User: The target is a NUDIX domain-containing protein from Pseudomonadota.

Target sequence: MSPVPVPSFHESYLGRLRGVVGDRLLLMPGSRIVIEGEGGRVLLQRRSDFGVWGIPGGVPEEGEGIVDAIVRETREETGLTVLDPRPFGYACHPDFETIRYPNGHVCQYFSLMFCATSFEGALGGSDGESLELAWFAPESLPSMLPNMRRSVEAYVRFKTTGAFQMI

Starting binder: MREFTEDEKKALEIVKRLKAGEQPSDEELIEAGYLISKDPIKRGWAIQMAPVLAAPGLSAEEGLEELIEYAR

Co-folded model of the target and the binder:
Amino acid sequence: MSPVPVPSFHESYLGRLRGVVGDRLLLMPGSRIVIEGEGGRVLLQRRSDFGVWGIPGGVPEEGEGIVDAIVRETREETGLTVLDPRPFGYACHPDFETIRYPNGHVCQYFSLMFCATSFEGALGGSDGESLELAWFAPESLPSMLPNMRRSVEAYVRFKTTGAFQMI
Amino acid sequence: MREFTEDEKKALEIVKRLKAGEQPSDEELIEAGYLISKDPIKRGWAIQMAPVLAAPGLSAEEGLEELIEYAR
């Protein structure tokens, strides 16, 4: 079974909004999460045919709170249910948060960054998606999308300083 | 292959470093984006895609051409 983002895209808030506004630049809310496991390693993901890694995340739907959204996205993407997601920063730099999709649509994201050290379940790729999931030491990160690398680095600074991270 | 401008040659060095497995600083990535586009929106999406376009299968010069086209 192949991934089918287009049908669920048309039902999503973003997909419905695109049906009204076309290809106009959208300013979008988002969320992403640094999940910390044993030994301080962080959970990364990538599609199996891409060479770059990221962290779980997504866009909230209408009526969905941002905490519920990140819990849902994490479960869908990794199989894990995070138990105590905590906000640690906000990712809003336009040079790192502007995404052009293959169809030419552009979103500029404003994303709340969460972390979690408590979770249940077993790692599993999402059904219908070919995501690789692996734990990495933050000192030895693989090749990552720039916005995602910045988020992991911000998490390390948050742990060291206690300061809320604006990136 | 066409001749690159001086600005494009500076951006090419960033692409070569990405292909060599180096991680340029955020400031260096922003500066390379400025060399590719003056439009802050197009600069942003070009910066985000640079590691993808530096992946295997393209030379550094081909990757830079893809970034320039991506930022048009």

Model: All structures and binding outcomes here are computed predictions, not measurements.

User: Does the Q23R, Y34F, Q48E mutant retain, exceed or fall short of the starting design's binding?

Model: It is predicted to fall far short, with no reliable bound arrangement. The binder's Q23 originally hydrogen-bonds to target R149, where arginine would bring like charges together. Q48 lies against target I99 and hydrogen-bonds to N147, including its backbone; glutamate cannot donate such bonds. Y34 only grazes target D95. The starting design remains the baseline.

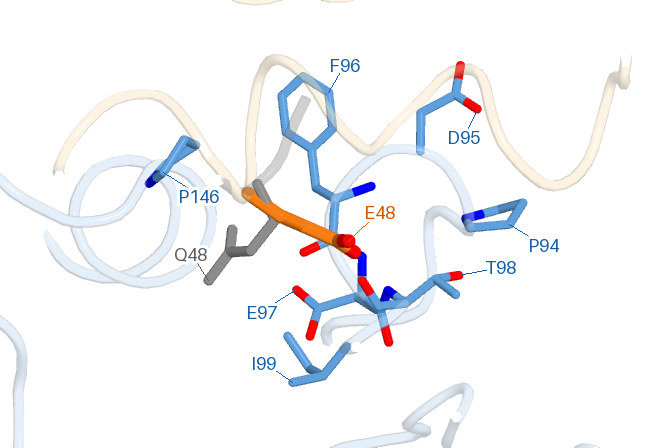
Q48E overlaid on the earlier pose near target F96, T98 and I99, with the old side chain gray, the new one orange and target residues blue. Dashes in these pictures mark polar contacts in a single prediction; the text counts only contacts that most of the models share.

User: Do D26Y and I47Y raise, lower or preserve binding?

Model: They lower predicted binding sharply, leaving the binder's placement uncertain. D26 forms a salt bridge with target R150 and touches F96, while I47 rests on target D95 and F96. Tyrosine cannot replace that salt bridge, and the added rings may crowd F96.

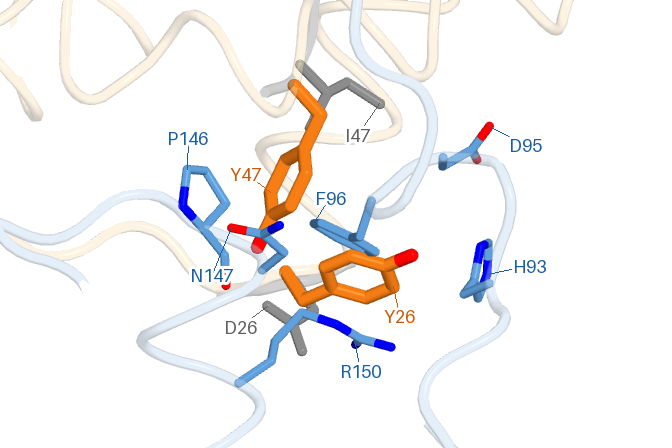
D26Y and I47Y overlaid on the earlier pose near target D95, F96 and R150.

User: Would the binder do better or worse after P40S, I41T and P51V?

Model: Much worse, apparently: no convincing complex is predicted. In the binder's third helix, P40 brushes target D95, I41 meets L25 and P51 sits against P146. Threonine makes position 41 more polar, and replacing prolines could reshape the helix, but the causes cannot be separated.

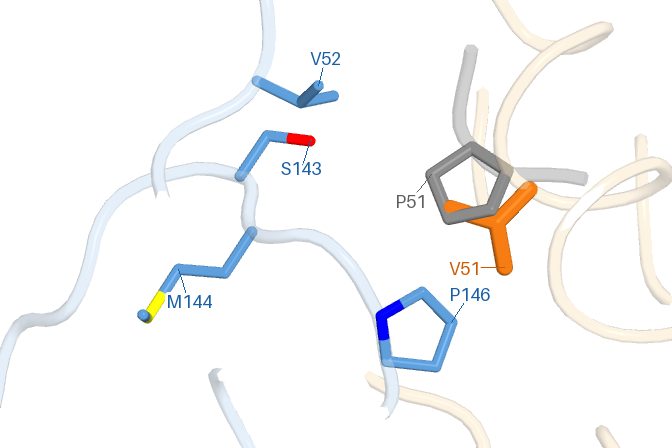
P51V overlaid on the earlier pose near target M144 and P146.

User: I'm thinking about I30N, I47V and E69Q. Worth it?

Model: Probably not; predicted binding drops steeply and docking becomes uncertain. Both isoleucines touch target F96, so a polar asparagine and a shorter valine may leave its ring less well covered. E69, in the binder's fourth helix, has no lasting target contact to lose.

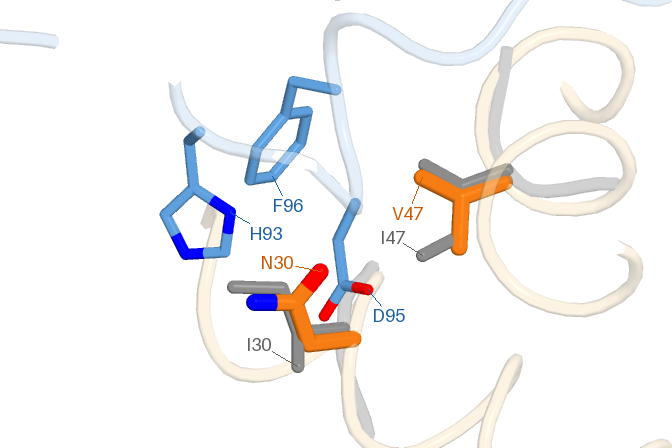
I30N and I47V near target H93, D95 and F96.

User: How does the I30S, I47Y, Y70D mutant compare with the baseline?

Model: It falls short in the prediction. S30 still touches target F96 and adds a hydrogen bond to D95, while Y47 keeps F96 but loses D95. D70 trades tyrosine's packing and backbone hydrogen bonds with target R100 for a salt bridge. The binder's Q48 also shifts toward F96, losing its hydrogen bonds to N147. The new contacts seem not to repay those losses.

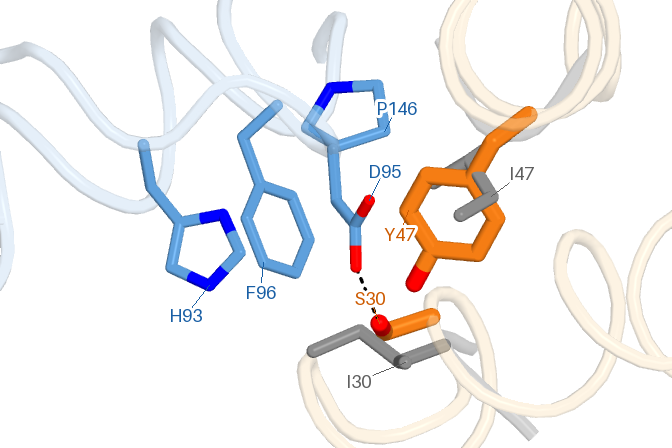
I30S and I47Y near target D95, F96 and P146.

User: What do Y34R, W45E and I47H do to binding?

Model: They are expected to lower it greatly, and no dependable pose emerges. W45 originally spreads across target T98, R100 and V106. Glutamate offers less surface, though its charge could suit R100, as arginine at 34 could suit target D95. Histidine puts a polar ring where I47 meets F96. No single substitution can be blamed.

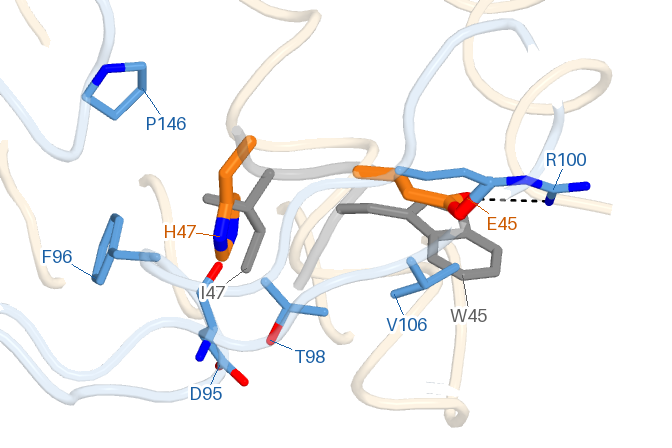
I47H and W45E near target F96, T98, R100 and V106.

User: Better or worse with I47Y and P51I?

Model: Worse, by the prediction. I51 still rests on target P146, but Y47 has no steady contact where isoleucine touched D95 and F96. The binder's W45 also loses target V106, and Q48 loses its bond to the N147 backbone. That suggests the third helix sits less snugly.

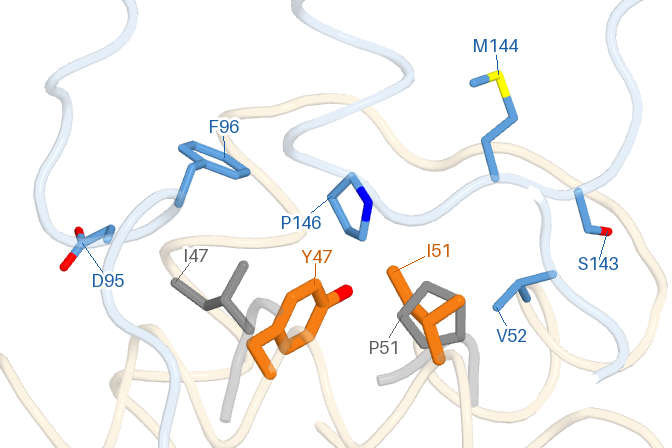
P51I and I47Y near target D95, F96 and P146.

User: Are Q23Y, G44L and A71S worth making?

Model: Probably not; a large loss is predicted, with the binding arrangement unresolved. Tyrosine replaces the loop glutamine that hydrogen-bonds to target R149. G44 skims target P94, D95 and T98, where leucine may not have room. A71 has no regular target partner.

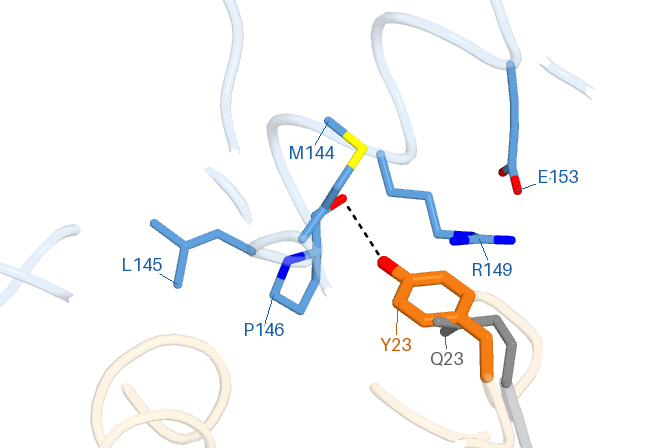
Q23Y near target P146, R149 and E153.

User: Does the G44H, V52I mutant match the baseline's binding?

Model: It falls well short in the modelling, without a trustworthy pose. The binder's V52 touches the target's own V52, and isoleucine adds bulk there. Histidine, like leucine, puts a large side chain at 44, hinting that this spot needs to stay small, though neither is tested alone.

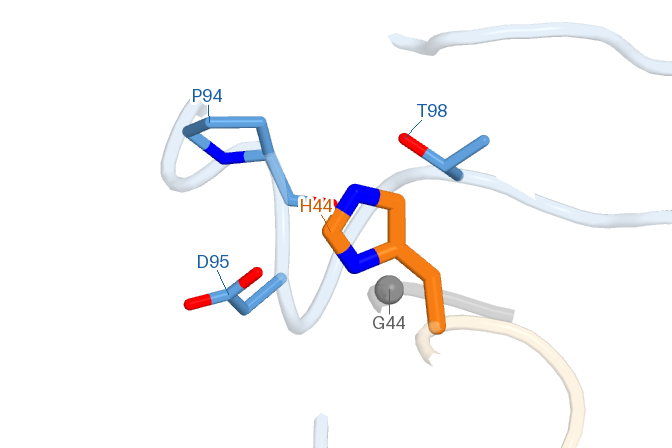
G44H near target P94, D95 and T98.

User: Which way do D26H, Q48I and E69M move binding?

Model: Far down, according to the prediction, which cannot place the binder with confidence. Histidine removes the negative charge that pairs with target R150, and isoleucine's side chain cannot make Q48's hydrogen bonds to N147. Those losses seem likelier causes than the change at 69, which lacks a stable target contact.

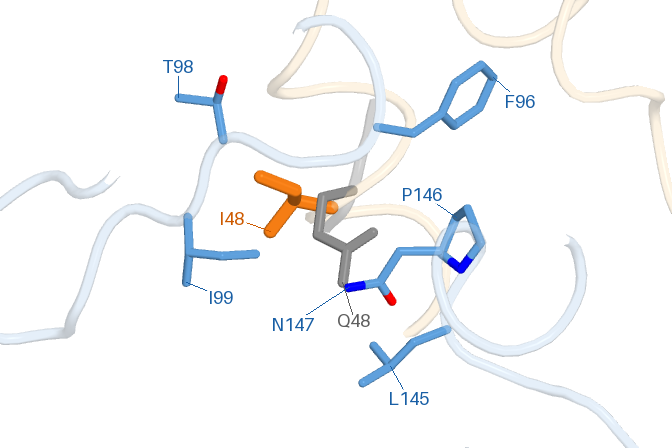
Q48I overlaid on the earlier pose near target I99, P146 and N147.

User: Would binding be better or worse after D26F and I30Y?

Model: Much worse, it appears, with no clear complex predicted. Both positions in the binder's second helix touch target F96. Aromatic rings can stack, but these may be too bulky together, and phenylalanine forfeits the salt bridge to R150.

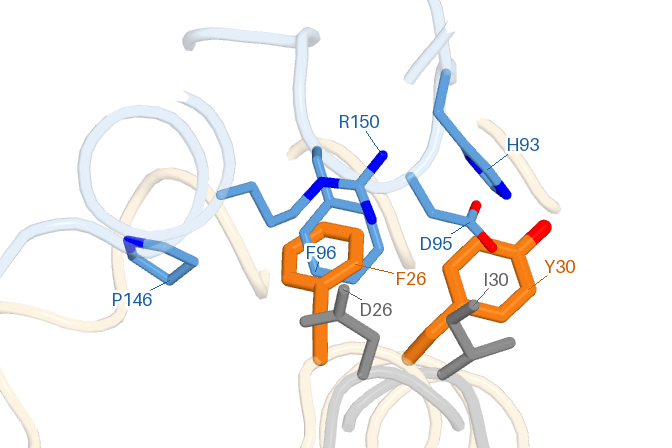
D26F and I30Y overlaid on the earlier pose near target F96 and R150.

User: What about Y34M with P51G? Worth it?

Model: Probably not; expected binding falls heavily and the pose is in doubt. Y34 hardly reaches target D95, whereas P51 lies against P146. Glycine removes that nonpolar surface and loosens the backbone, though methionine could also disturb the binder's own packing.

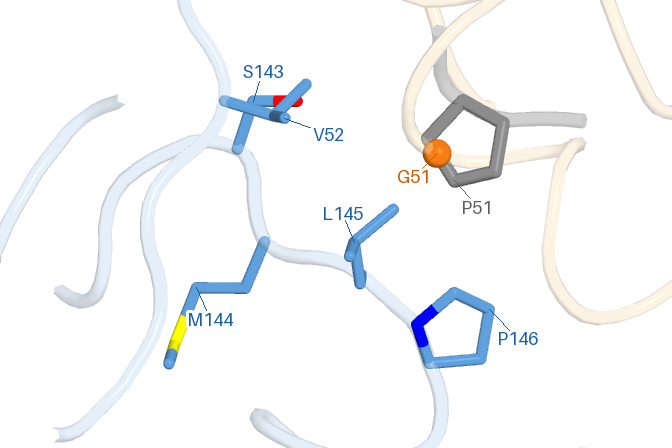
P51G near target M144, L145 and P146.

User: Does the I41V, W45E, G57D mutant retain, exceed or fall short of the baseline's binding?

Model: It exceeds it in the prediction and becomes the baseline. E45 gives up tryptophan's contact with target T98, but still touches R100 and V106 and adds a salt bridge to R100. V41 only brushes target L25, and D57, in a loop, makes no steady contact. The binder's K42 now lies near the like-charged R100. The salt bridge plausibly drives the gain, but it is not isolated, and W45E fares poorly alongside Y34R and I47H.

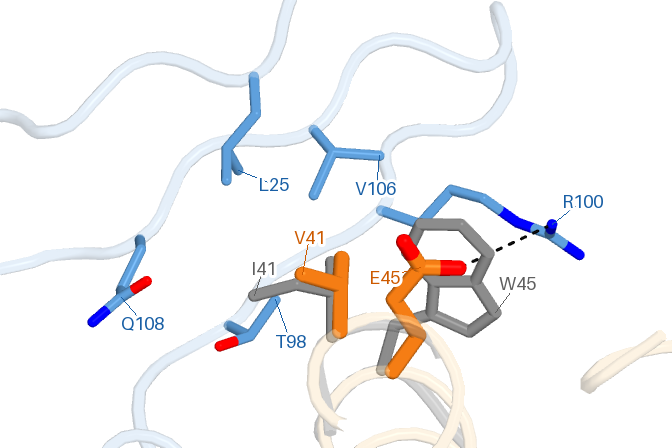
W45E and I41V near target L25, R100 and V106.

User: Do D26L, I30H and Q48L raise, lower or preserve binding?

Model: They lower it drastically in the model, and the binder has no settled position. In this baseline, D26 forms salt bridges with target R149 and R150, while Q48 touches I99 and L145 and hydrogen-bonds to N147. Leucine can supply neither kind of polar interaction. Histidine also replaces the isoleucine against F96.

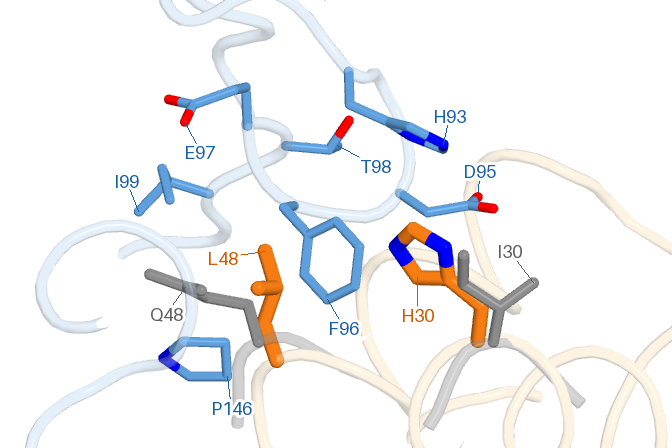
Q48L and I30H overlaid on the earlier pose near target D95, F96 and I99.

User: Better or worse after L53F and G63A?

Model: Better, the prediction says, so both carry forward. Neither position steadily touches the target before or after, so contacts don't explain the gain. Alanine generally favors helices more than glycine and may steady the fourth helix, while phenylalanine may improve internal packing.

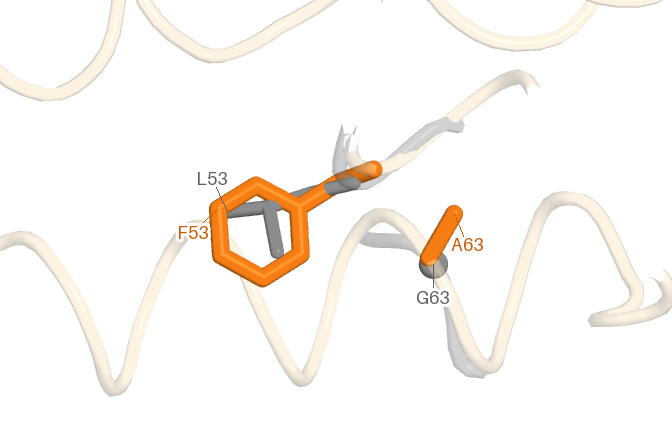
L53F and G63A, with no target residue close enough to be drawn.

User: I'm considering K42R, P56Q and E66K. Worth it?

Model: Probably, yes. A gain in binding is predicted, and these join the baseline. R42 stays near the like-charged target R100, just as lysine did. Positions 56 and 66, in a loop and the fourth helix, make no consistent target contact either way. The interface offers no clear reason for the improvement.

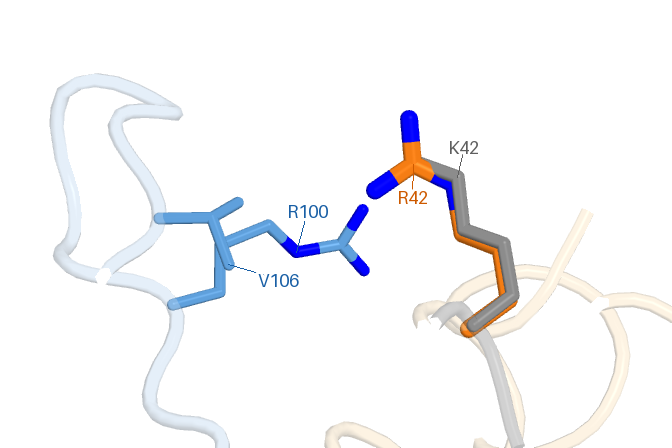
K42R near target R100 and V106.

User: How does the I30H, E45Y mutant measure up to the baseline?

Model: Its predicted binding falls short. H30 hydrogen-bonds to target D95 but loses isoleucine's contact with F96. Y45 spreads over target T98, I99, R100 and V106, yet gives up the salt bridge to R100. Broader contact apparently does not make up for these losses, though either could be responsible.

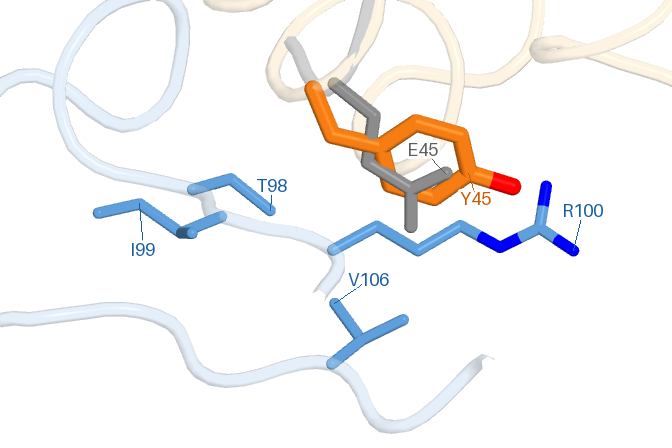
E45Y near target T98, I99, R100 and V106.

User: Which design is best overall?

Model: The one carrying I41V, K42R, W45E, L53F, P56Q, G57D, G63A and E66K. It has a confidently modelled interface and is predicted to bind far better than the starting design.

Final binder: MREFTEDEKKALEIVKRLKAGEQPSDEELIEAGYLISKDPVRRGEAIQMAPVFAAQDLSAEEALEKLIEYAR

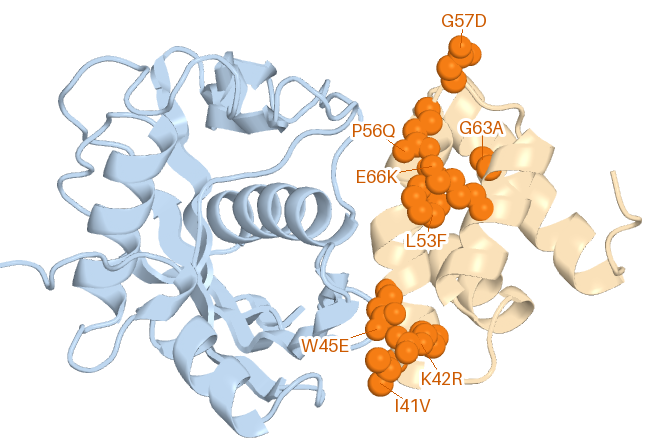
The final complex, with the target pale blue, the binder pale orange and side chains that differ from the start as orange spheres.

User: What does this target want from a binder?

Model: The predictions favor aliphatic side chains around target F96, supplied by the binder's L29, I30 and I47, with P51 against target P146. Complementary charges flank that patch: binder D26 pairs with target R149 and R150, R43 with D95, and E45 with R100. Glutamines at 23 and 48 hydrogen-bond to target R149 and N147, and Y70 both rests on and hydrogen-bonds to R100.

They argue against removing the acid at 26 or the amide at 48, putting polar or aromatic residues at 30 and 47, enlarging G44, or replacing P51. Positions without direct target contact also appear to offer gains. Because every mutant combines substitutions, these preferences remain inferences.